Mutating a minibinder against CcmA

The target was the cell shape determination protein CcmA from Pseudomonadota, or possibly one domain of it: MESHGGKIEGPFAVDRDLTIHGMVAGQATVRSGCRLVLRGTVTSDLVIEPGAYAAVHGMVNGTVINQGGHVEIHGMVGAVVDTAPSSRTVIAHGAVITRRT

The starting design was this 77-residue helical minibinder: MSKEYEELKKEIKKIAKKQGMDPEEIANLLEKAVSKSDKERAIRGLKLFLEQAKDNGGISPEEFEKYLKMLEDLVNQ

Predicted structure:
């Protein structure tokens, strides 16, 4: 799996299997059929297309918007929104949702 | 004491602003970390927040160690 450790100016599309250790300054989108492992930070929203996968171990300052993929949240995110019946979001026991109501 | 709490709160709110995070969200997390409600998750979140700020260059490694120690001292009272 490809690894990226630097700063990426958003909006940024994850269009291959990728591990991010650095920062996406803005929105990141995981395209259908692609896998993201986030160990760094997305400073705005993380969007998951239908058929995409994301594992969030780092931070998403904005909202994780799951449009029909599979998302596992282990780190810290602002909020989570599932927008499709096929959205599968797993919130791990130790995960932090900062805008929780 | 409460002086140390207010000092750490002020500093992490400044860090949050620079990192694009709502300062009140991180302040609420600090409040939970020093209370008995949801304490373990709040501590994990604050440590991750500080670690990310260090790794992104928002604070120095020395500042990271300082704030981490302040957090640990407050939560272990």
């Amino acid at each position: 799996m490809e690894s990226h450790g630097g700063k990426i100016e958003g909006p940024f599309a994850v269009d291959r299997d990728l591990t991010i250790h650095g920062m996406v300054a803005g929105q990141a989108t995981v395209r259908s059929g692609c896998r993201l492992v986030l160990r760094g930070t997305v400073t705005s929203d993380l969007v998951i297309e239908p058929g995409a996968y994301a594992a969030v171990h780092g931070m998403v300052n904005g909202t994780v918007i799951n449009q029909g993929g599979h998302v596992e949240i282990h780190g810290m995110v602002g909020a989570v929104v599932d927008t499709a019946p096929s959205s599968r979001t797993v919130i791990a026991h130790g995960a932090v949702i900062t805008r929780r109501t | 004491m409460s002086k140390e709490y207010e000092e750490l709160k002020k500093e992490i709110k400044k860090i949050a602003k620079k990192q694009g995070m709502d300062p009140e969200e991180i302040a609420n997390l600090l409040e939970k970390a020093v209370s008995k409600s949801d304490k373990e998750r709040a501590i994990r979140g604050l440590k991750l927040f500080l670690e990310q700020a260090k790794d992104n260059g928002g604070i120095s490694p020395e500042e990271f160690e300082k704030y981490l120690k302040m957090l640990e001292d407050l939560v272990n009272q």

The site on CcmA consisted mostly of glycine-rich loops, with plenty of accessible backbone. Target residues M23, M59, M76 and V96 offered nonpolar surface, T41, N61 and T98 offered polar groups, and R99 and R100 put positive charge along one edge.

The binder's third helix lay across these loops, with R41 and R44 near target G94, L48, F49 and Q52 around M59, and N56 against M23. Its second helix faced the target stretch from V96 to R100, while the end of its first helix reached N61.

All structures and binding outcomes here were computed, and none was measured. Each variant carried one mutation and was compared with the parent, meaning the best design up to that point.

1. With F49Y, the predicted interaction with the target suffered badly. F49, in the binder's third helix, had packed against target M59, but the tyrosine variant yielded no reliable model of the complex. Tyrosine adds only a hydroxyl, which may have been costly to fit into a nonpolar contact.

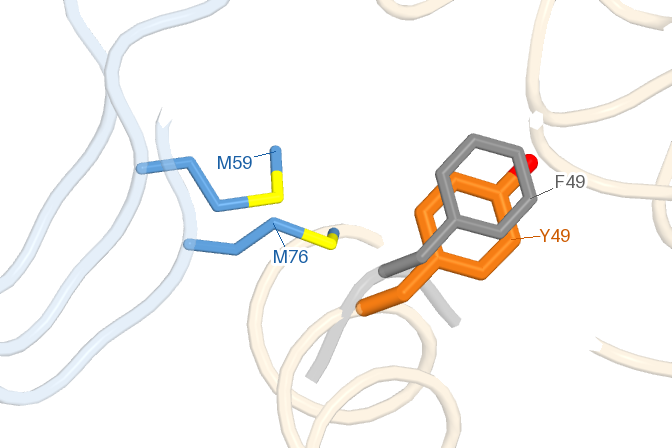
F49Y beside target M59 and M76, with the old side chain in gray, the new one in orange and target residues in blue. The close-ups each come from a single predicted structure, whose polar contacts are dashed; the discussion ignores those that don't recur across predictions.

2. When the binder acquired Q52P, the complex was predicted to be far less stable. Q52, also in the third helix, had hydrogen-bonded to the target backbone at R39 and T41 and to the T41 side chain, while packing on G40 and M59. The variant could not be placed with confidence. Proline cannot make those bonds, and it probably disturbed the helix too.

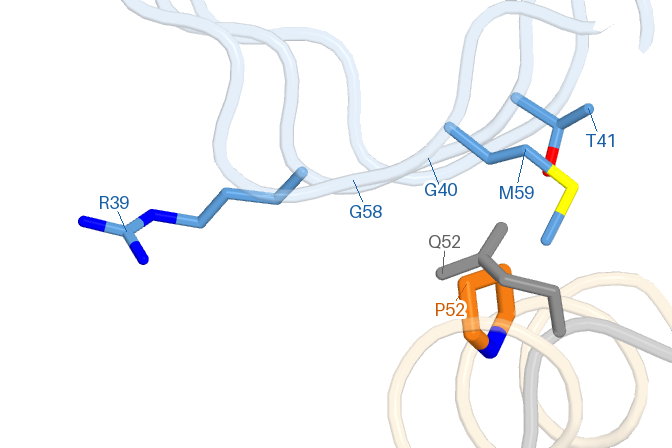
Q52P with target R39, G40, T41 and M59.

3. M21I made the binder a looser partner in the prediction. M21, in the loop between the first two helices, had rested on target T98, and with isoleucine the binding position became uncertain. A stiffer, branched side chain may suit this loop less well, though the contacts did not settle the cause.

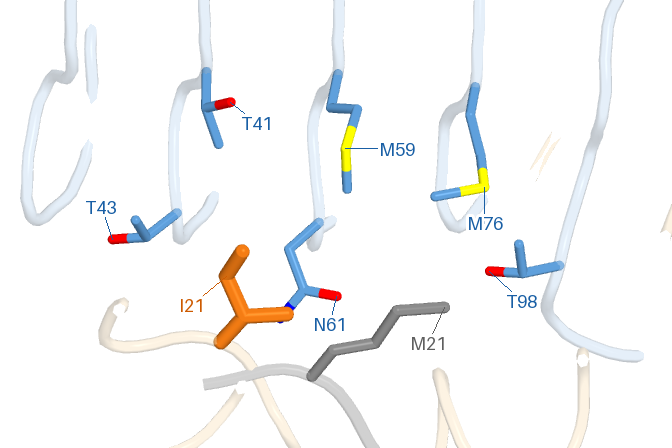
M21I near target M59, N61, M76 and T98.

4. For the N28E variant, computed binding was much stronger than the parent's. N28, in the second helix, had made no lasting contact with the target, whereas glutamate formed a salt bridge with target R100. An acid plausibly suited this positive edge, particularly since the binder's own K32 had started out close to the same arginine. N28E was carried forward.

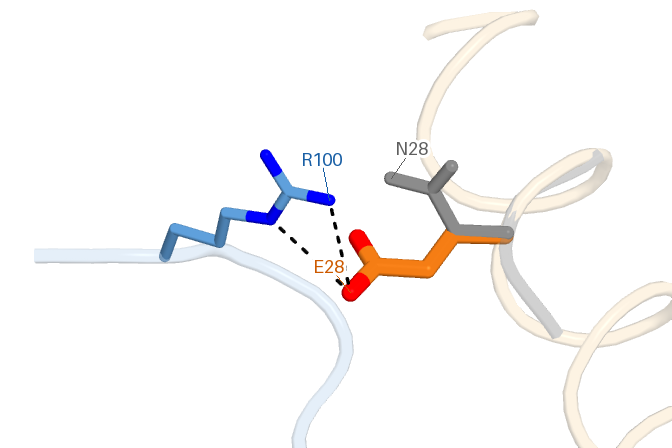
N28E and target R100.

5. In the E25A variant, the binder's modelled hold on the target was much weaker. E25, one helical turn from E28, had hydrogen-bonded to target T98, formed a salt bridge with R99 and packed against both. Alanine has neither the reach nor the charge for that role, which may be why no dependable complex emerged.

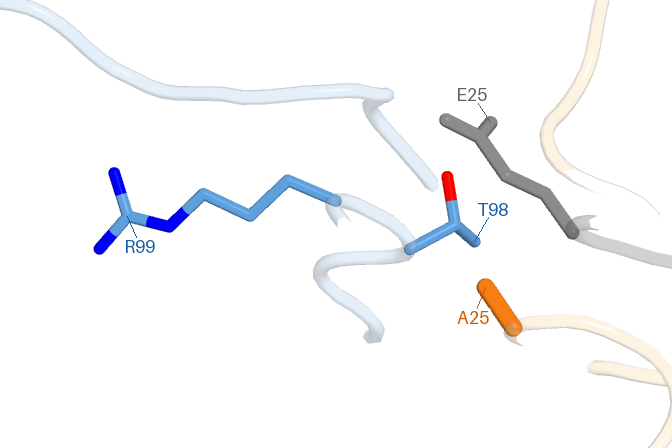
E25A with target T98 and R99.

6. The predicted interaction suffered heavily with N56F. N56, toward the end of the third helix, had packed on target M23. An aromatic ring might seem a natural neighbor for methionine, but this variant had no convincing bound arrangement. Its bulk may have been awkward here, although there were no new contacts to check that against.

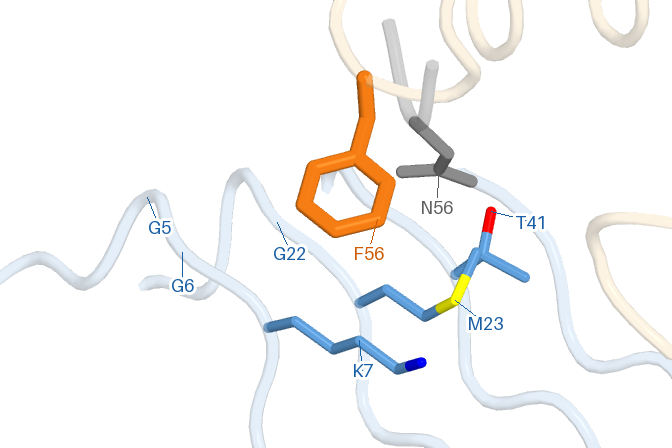
N56F near target G6, G22, M23 and T41.

7. With Q52N in the binder, the modelled complex was much less stable. Asparagine still hydrogen-bonded to target T41 and packed on M59, but lost the backbone bonds to R39 and T41 and the contact with G40. Elsewhere, binder M21 moved from target T98 to M59 and N61, Q19 lost its bond to N61, and E25 stopped packing on T98. The same amide, one carbon shorter, apparently could not reach the backbone.

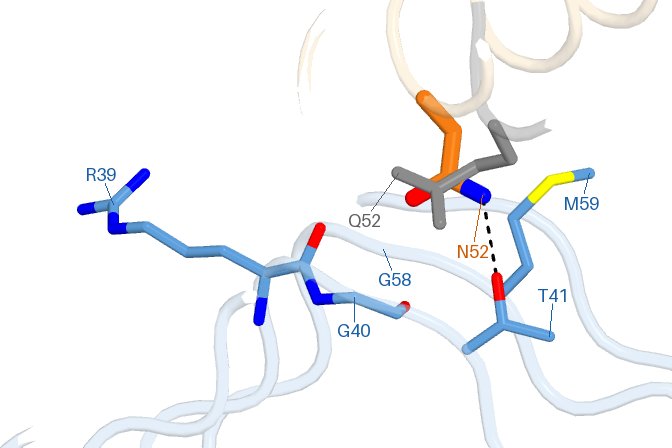
Q52N with target R39, G40, T41 and M59.

8. Given E25T, the binder was expected to be a far looser partner. The parent's glutamate had engaged target T98 and R99, but the threonine variant gave no trustworthy complex. Threonine can hydrogen-bond, yet it is short and uncharged, so it probably could not stand in for the salt bridge.

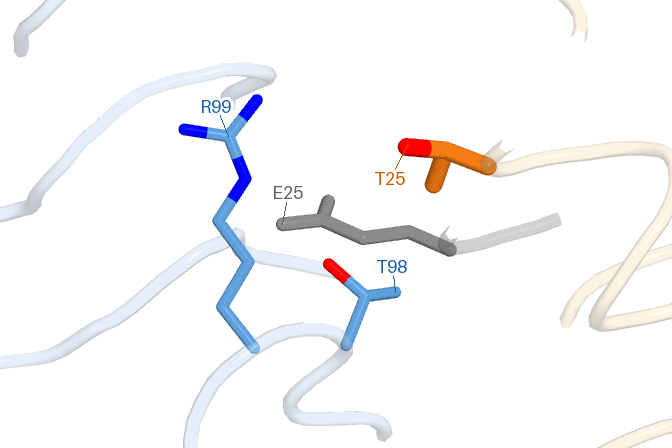
E25T with target T98 and R99.

9. Predicted binding of the E25S variant was also far weaker than the parent's, and its placement was again unresolved. Serine offers a hydroxyl without threonine's branching, so branching alone was unlikely to explain the previous result. Alanine, threonine and serine all lacked the long acidic side chain that had reached target T98 and R99.

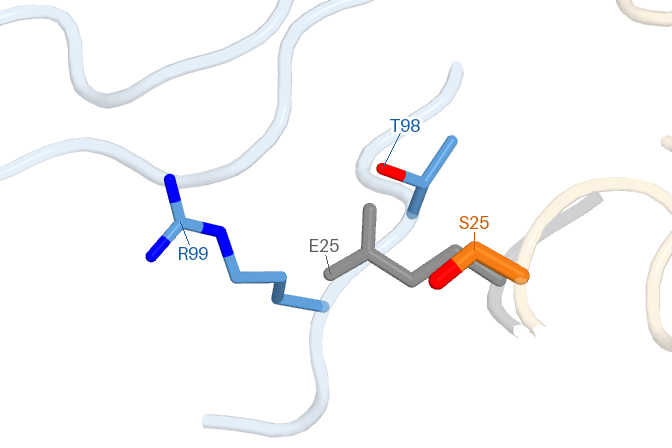
E25S with target T98 and R99.

10. In the G20M variant, the binder's computed hold was stronger. G20, in the loop after the first helix, had only grazed target T43 and N61. Methionine packed on target A25 and T43, and the position gained a backbone hydrogen bond with N61, although binder M21 lost its contact with T98. A flexible, nonpolar side chain seemed to cover surface that glycine had left unused. G20M joined N28E in the parent.

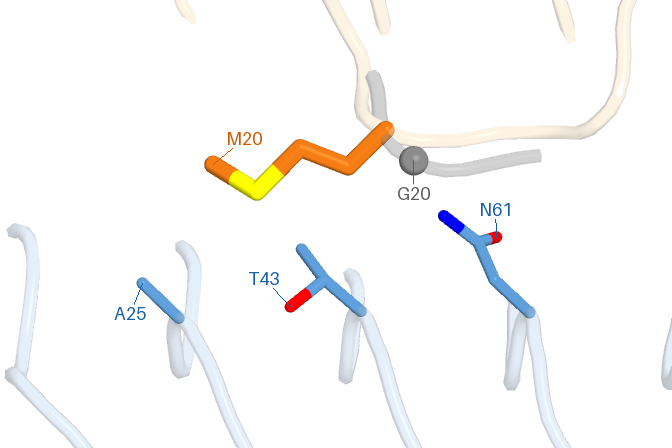
G20M with target A25, T43 and N61.

11. With Q52E, the predicted interaction suffered severely. Glutamine's bonds to target R39 and T41 had no counterpart to inspect, because the variant could not be positioned reliably. Glutamate has the same reach but cannot donate hydrogen bonds in its charged form. If the amide had been donating to backbone carbonyls, an acid would have been a poor match, even with an arginine nearby.

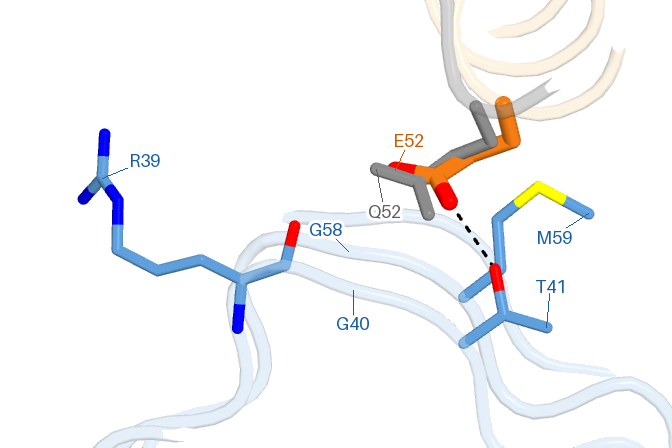
Q52E with target R39, G40, T41 and M59.

12. When the binder took on E25M, the complex was computed to be less stable. Methionine packed on target T98, but the hydrogen bond to T98 and the salt bridge with R99 were gone. Binder E28 also lost its salt bridge with R100, and R44 its bond to the H74 backbone. Length without charge appeared to be insufficient here.

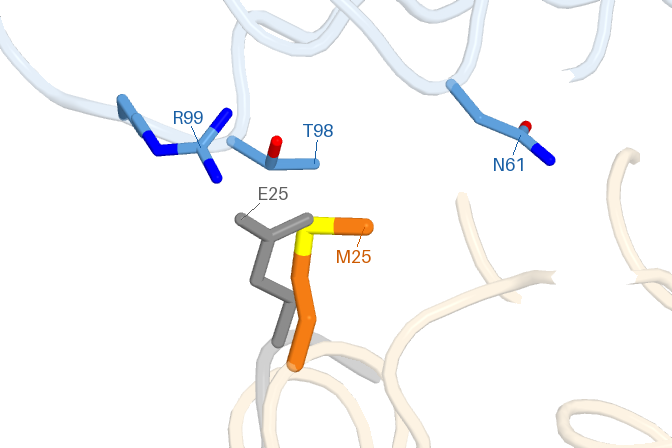
E25M with target N61, T98 and R99.

13. Q52R made the binder a looser partner in the model. Arginine retained a hydrogen bond to the target's R39 backbone and the packing on M59, but gave up the bonds to T41 and the contact with G40. A long hydrogen-bond donor could apparently do only part of glutamine's job.

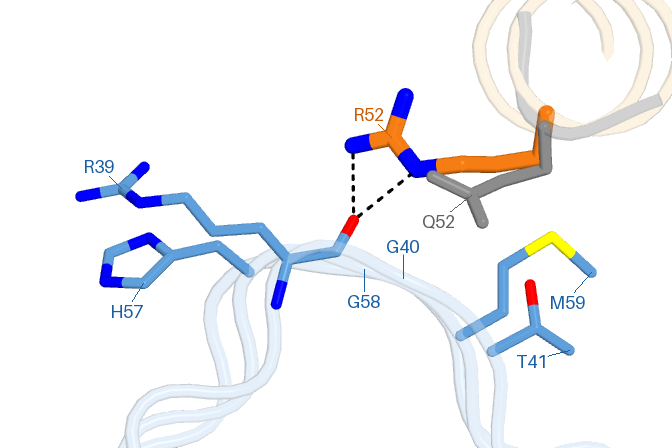
Q52R with target R39, G40, T41 and M59.

14. For G45V, modelled binding was far weaker than the parent's. G45, on the third helix, had just brushed target M76 and V96, and valine left the complex without a credible arrangement. The light contact may have reflected a close approach between helix and target, with too little room for a branched side chain.

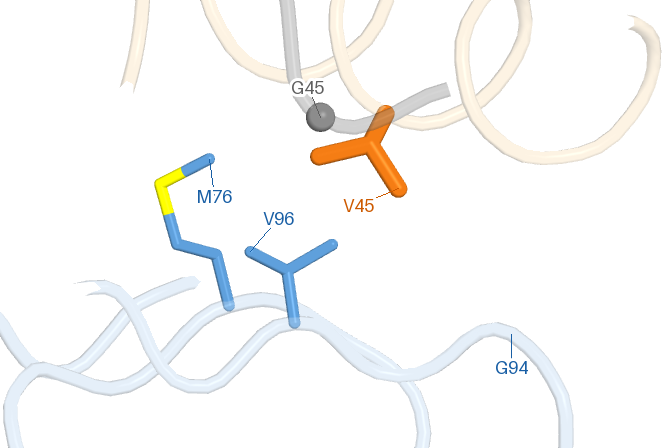
G45V with target M76, G94 and V96.

15. In the Q19M variant, the binder's predicted hold was stronger. Q19, at the end of the first helix, had made a backbone hydrogen bond with target N61. Methionine kept that bond and added packing against target M59. Trading an amide for a nonpolar side chain of similar length likely extended the hydrophobic contact that binder L48 and F49 already made there. Q19M was kept.

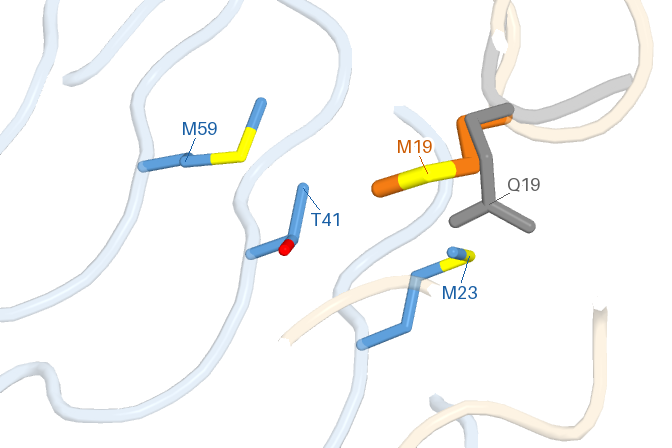
Q19M with target M23, T41 and M59.

16. N56F was tried again, now on the parent carrying M19 and M20, and the predicted interaction suffered. This time the ring could be seen packing on target G6 and G22, as well as on the M23 that asparagine had touched. However, binder Q52 lost its hydrogen bond to the T41 backbone. The extra packing may have come at the expense of a more valuable bond one turn away.

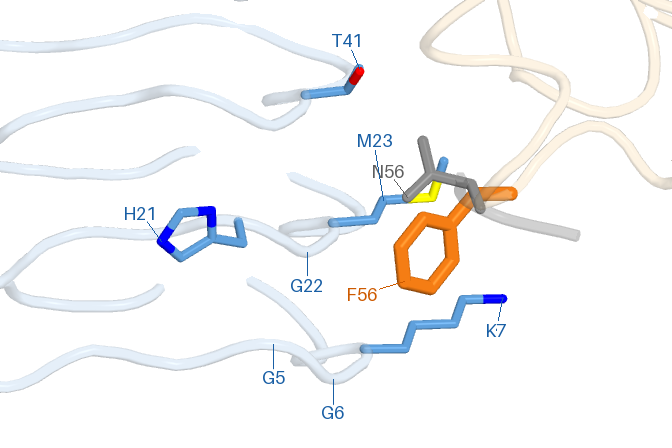
N56F with target G6, G22, M23 and T41.

17. With E25W, the complex was expected to be less stable. Tryptophan hydrogen-bonded to target T98 and packed on N61, M76, V77, G78 and T98, but the salt bridge with R99 disappeared. Binder D22 gained a backbone bond with N61 and L29 reached M76, while M19 lost M59 and N61, and L48 lost M76. The broad new contact seemingly could not repay the missing charge and the rearrangement around it.

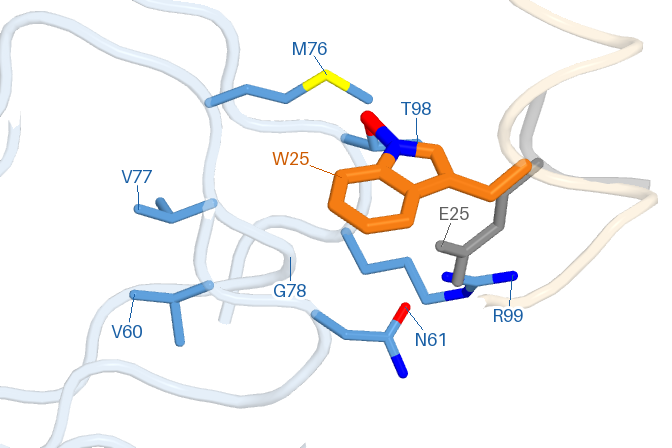
E25W with target N61, M76, V77, G78, T98 and R99.

18. With K32R, the binder was predicted to be an essentially unchanged partner. K32, in the second helix, had no steady target contact in the parent, whereas arginine hydrogen-bonded to the T98 backbone. Binder L29 gained packing on target M76, but R41 lost its packing on V96. These changes may have offset one another, and the parent kept its lysine.

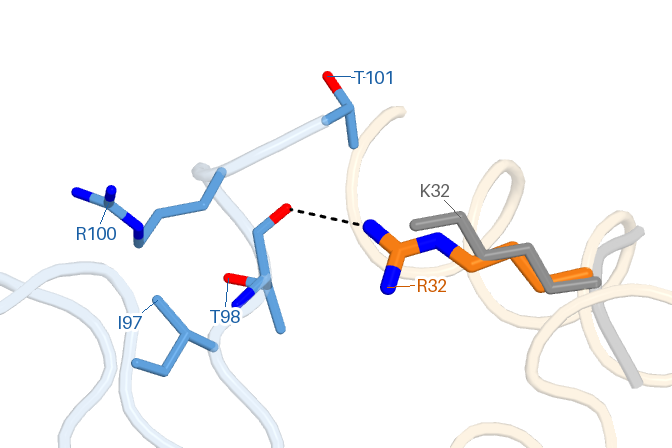
K32R near target I97, T98, R100 and T101.

19. For the reversion M20G, computed binding was weaker than the parent's. Methionine's packing on target T43 and the backbone bond with N61 gave way to glancing contacts with those residues. This suggested that M20 still contributed with M19 beside it, and it stayed.

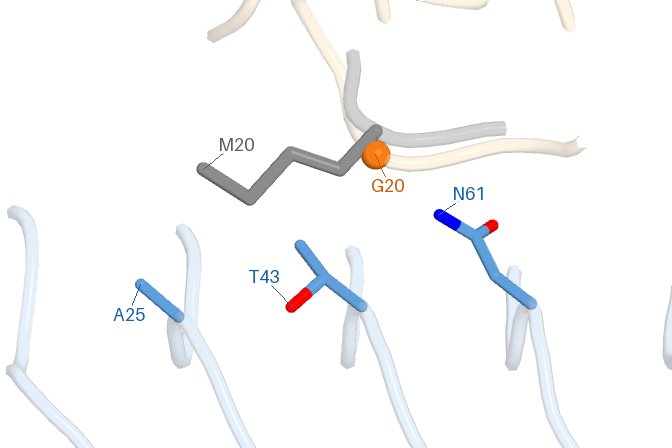
M20G with target A25, T43 and N61.

The best design combined Q19M, G20M and N28E. It had a confidently modelled interface and was predicted to bind far better than the starting design.

Its sequence was: MSKEYEELKKEIKKIAKKMMMDPEEIAELLEKAVSKSDKERAIRGLKLFLEQAKDNGGISPEEFEKYLKMLEDLVNQ

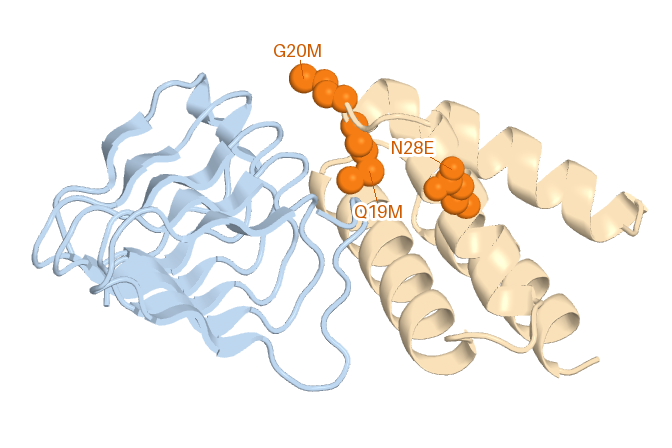
The final complex, with the target in pale blue, the binder in pale orange and the side chains that differ from the start as orange spheres.

For this target, the predictions favor a nonpolar cluster around M59 and M76, bordered by well-placed polar groups. Binder L48 and F49 supplied the central packing. Methionines at 19 and 20 extended it over target M59 and T43, with backbone bonds to N61. Binder R41 and R44 bonded to the target backbone at H74, G94 and A95, and L29 packed on V96, but these positions, like L48, were never varied.

Among the polar positions, the predictions favor glutamine at binder 52, whose length and amide fitted the target's R39 to T41 loop, and glutamate at 25, facing T98 and R99. Every replacement tried at either position was predicted to weaken binding. They also favor glutamate at 28, near target R100, although that salt bridge was not among the steady contacts of the final model.

They weigh against a hydroxyl on binder F49, isoleucine at 21, valine in place of G45 and phenylalanine at 56, while lysine and arginine served about equally at 32. Added packing was favored where it left the main hydrogen bonds and salt bridges intact, and disfavored where it displaced them.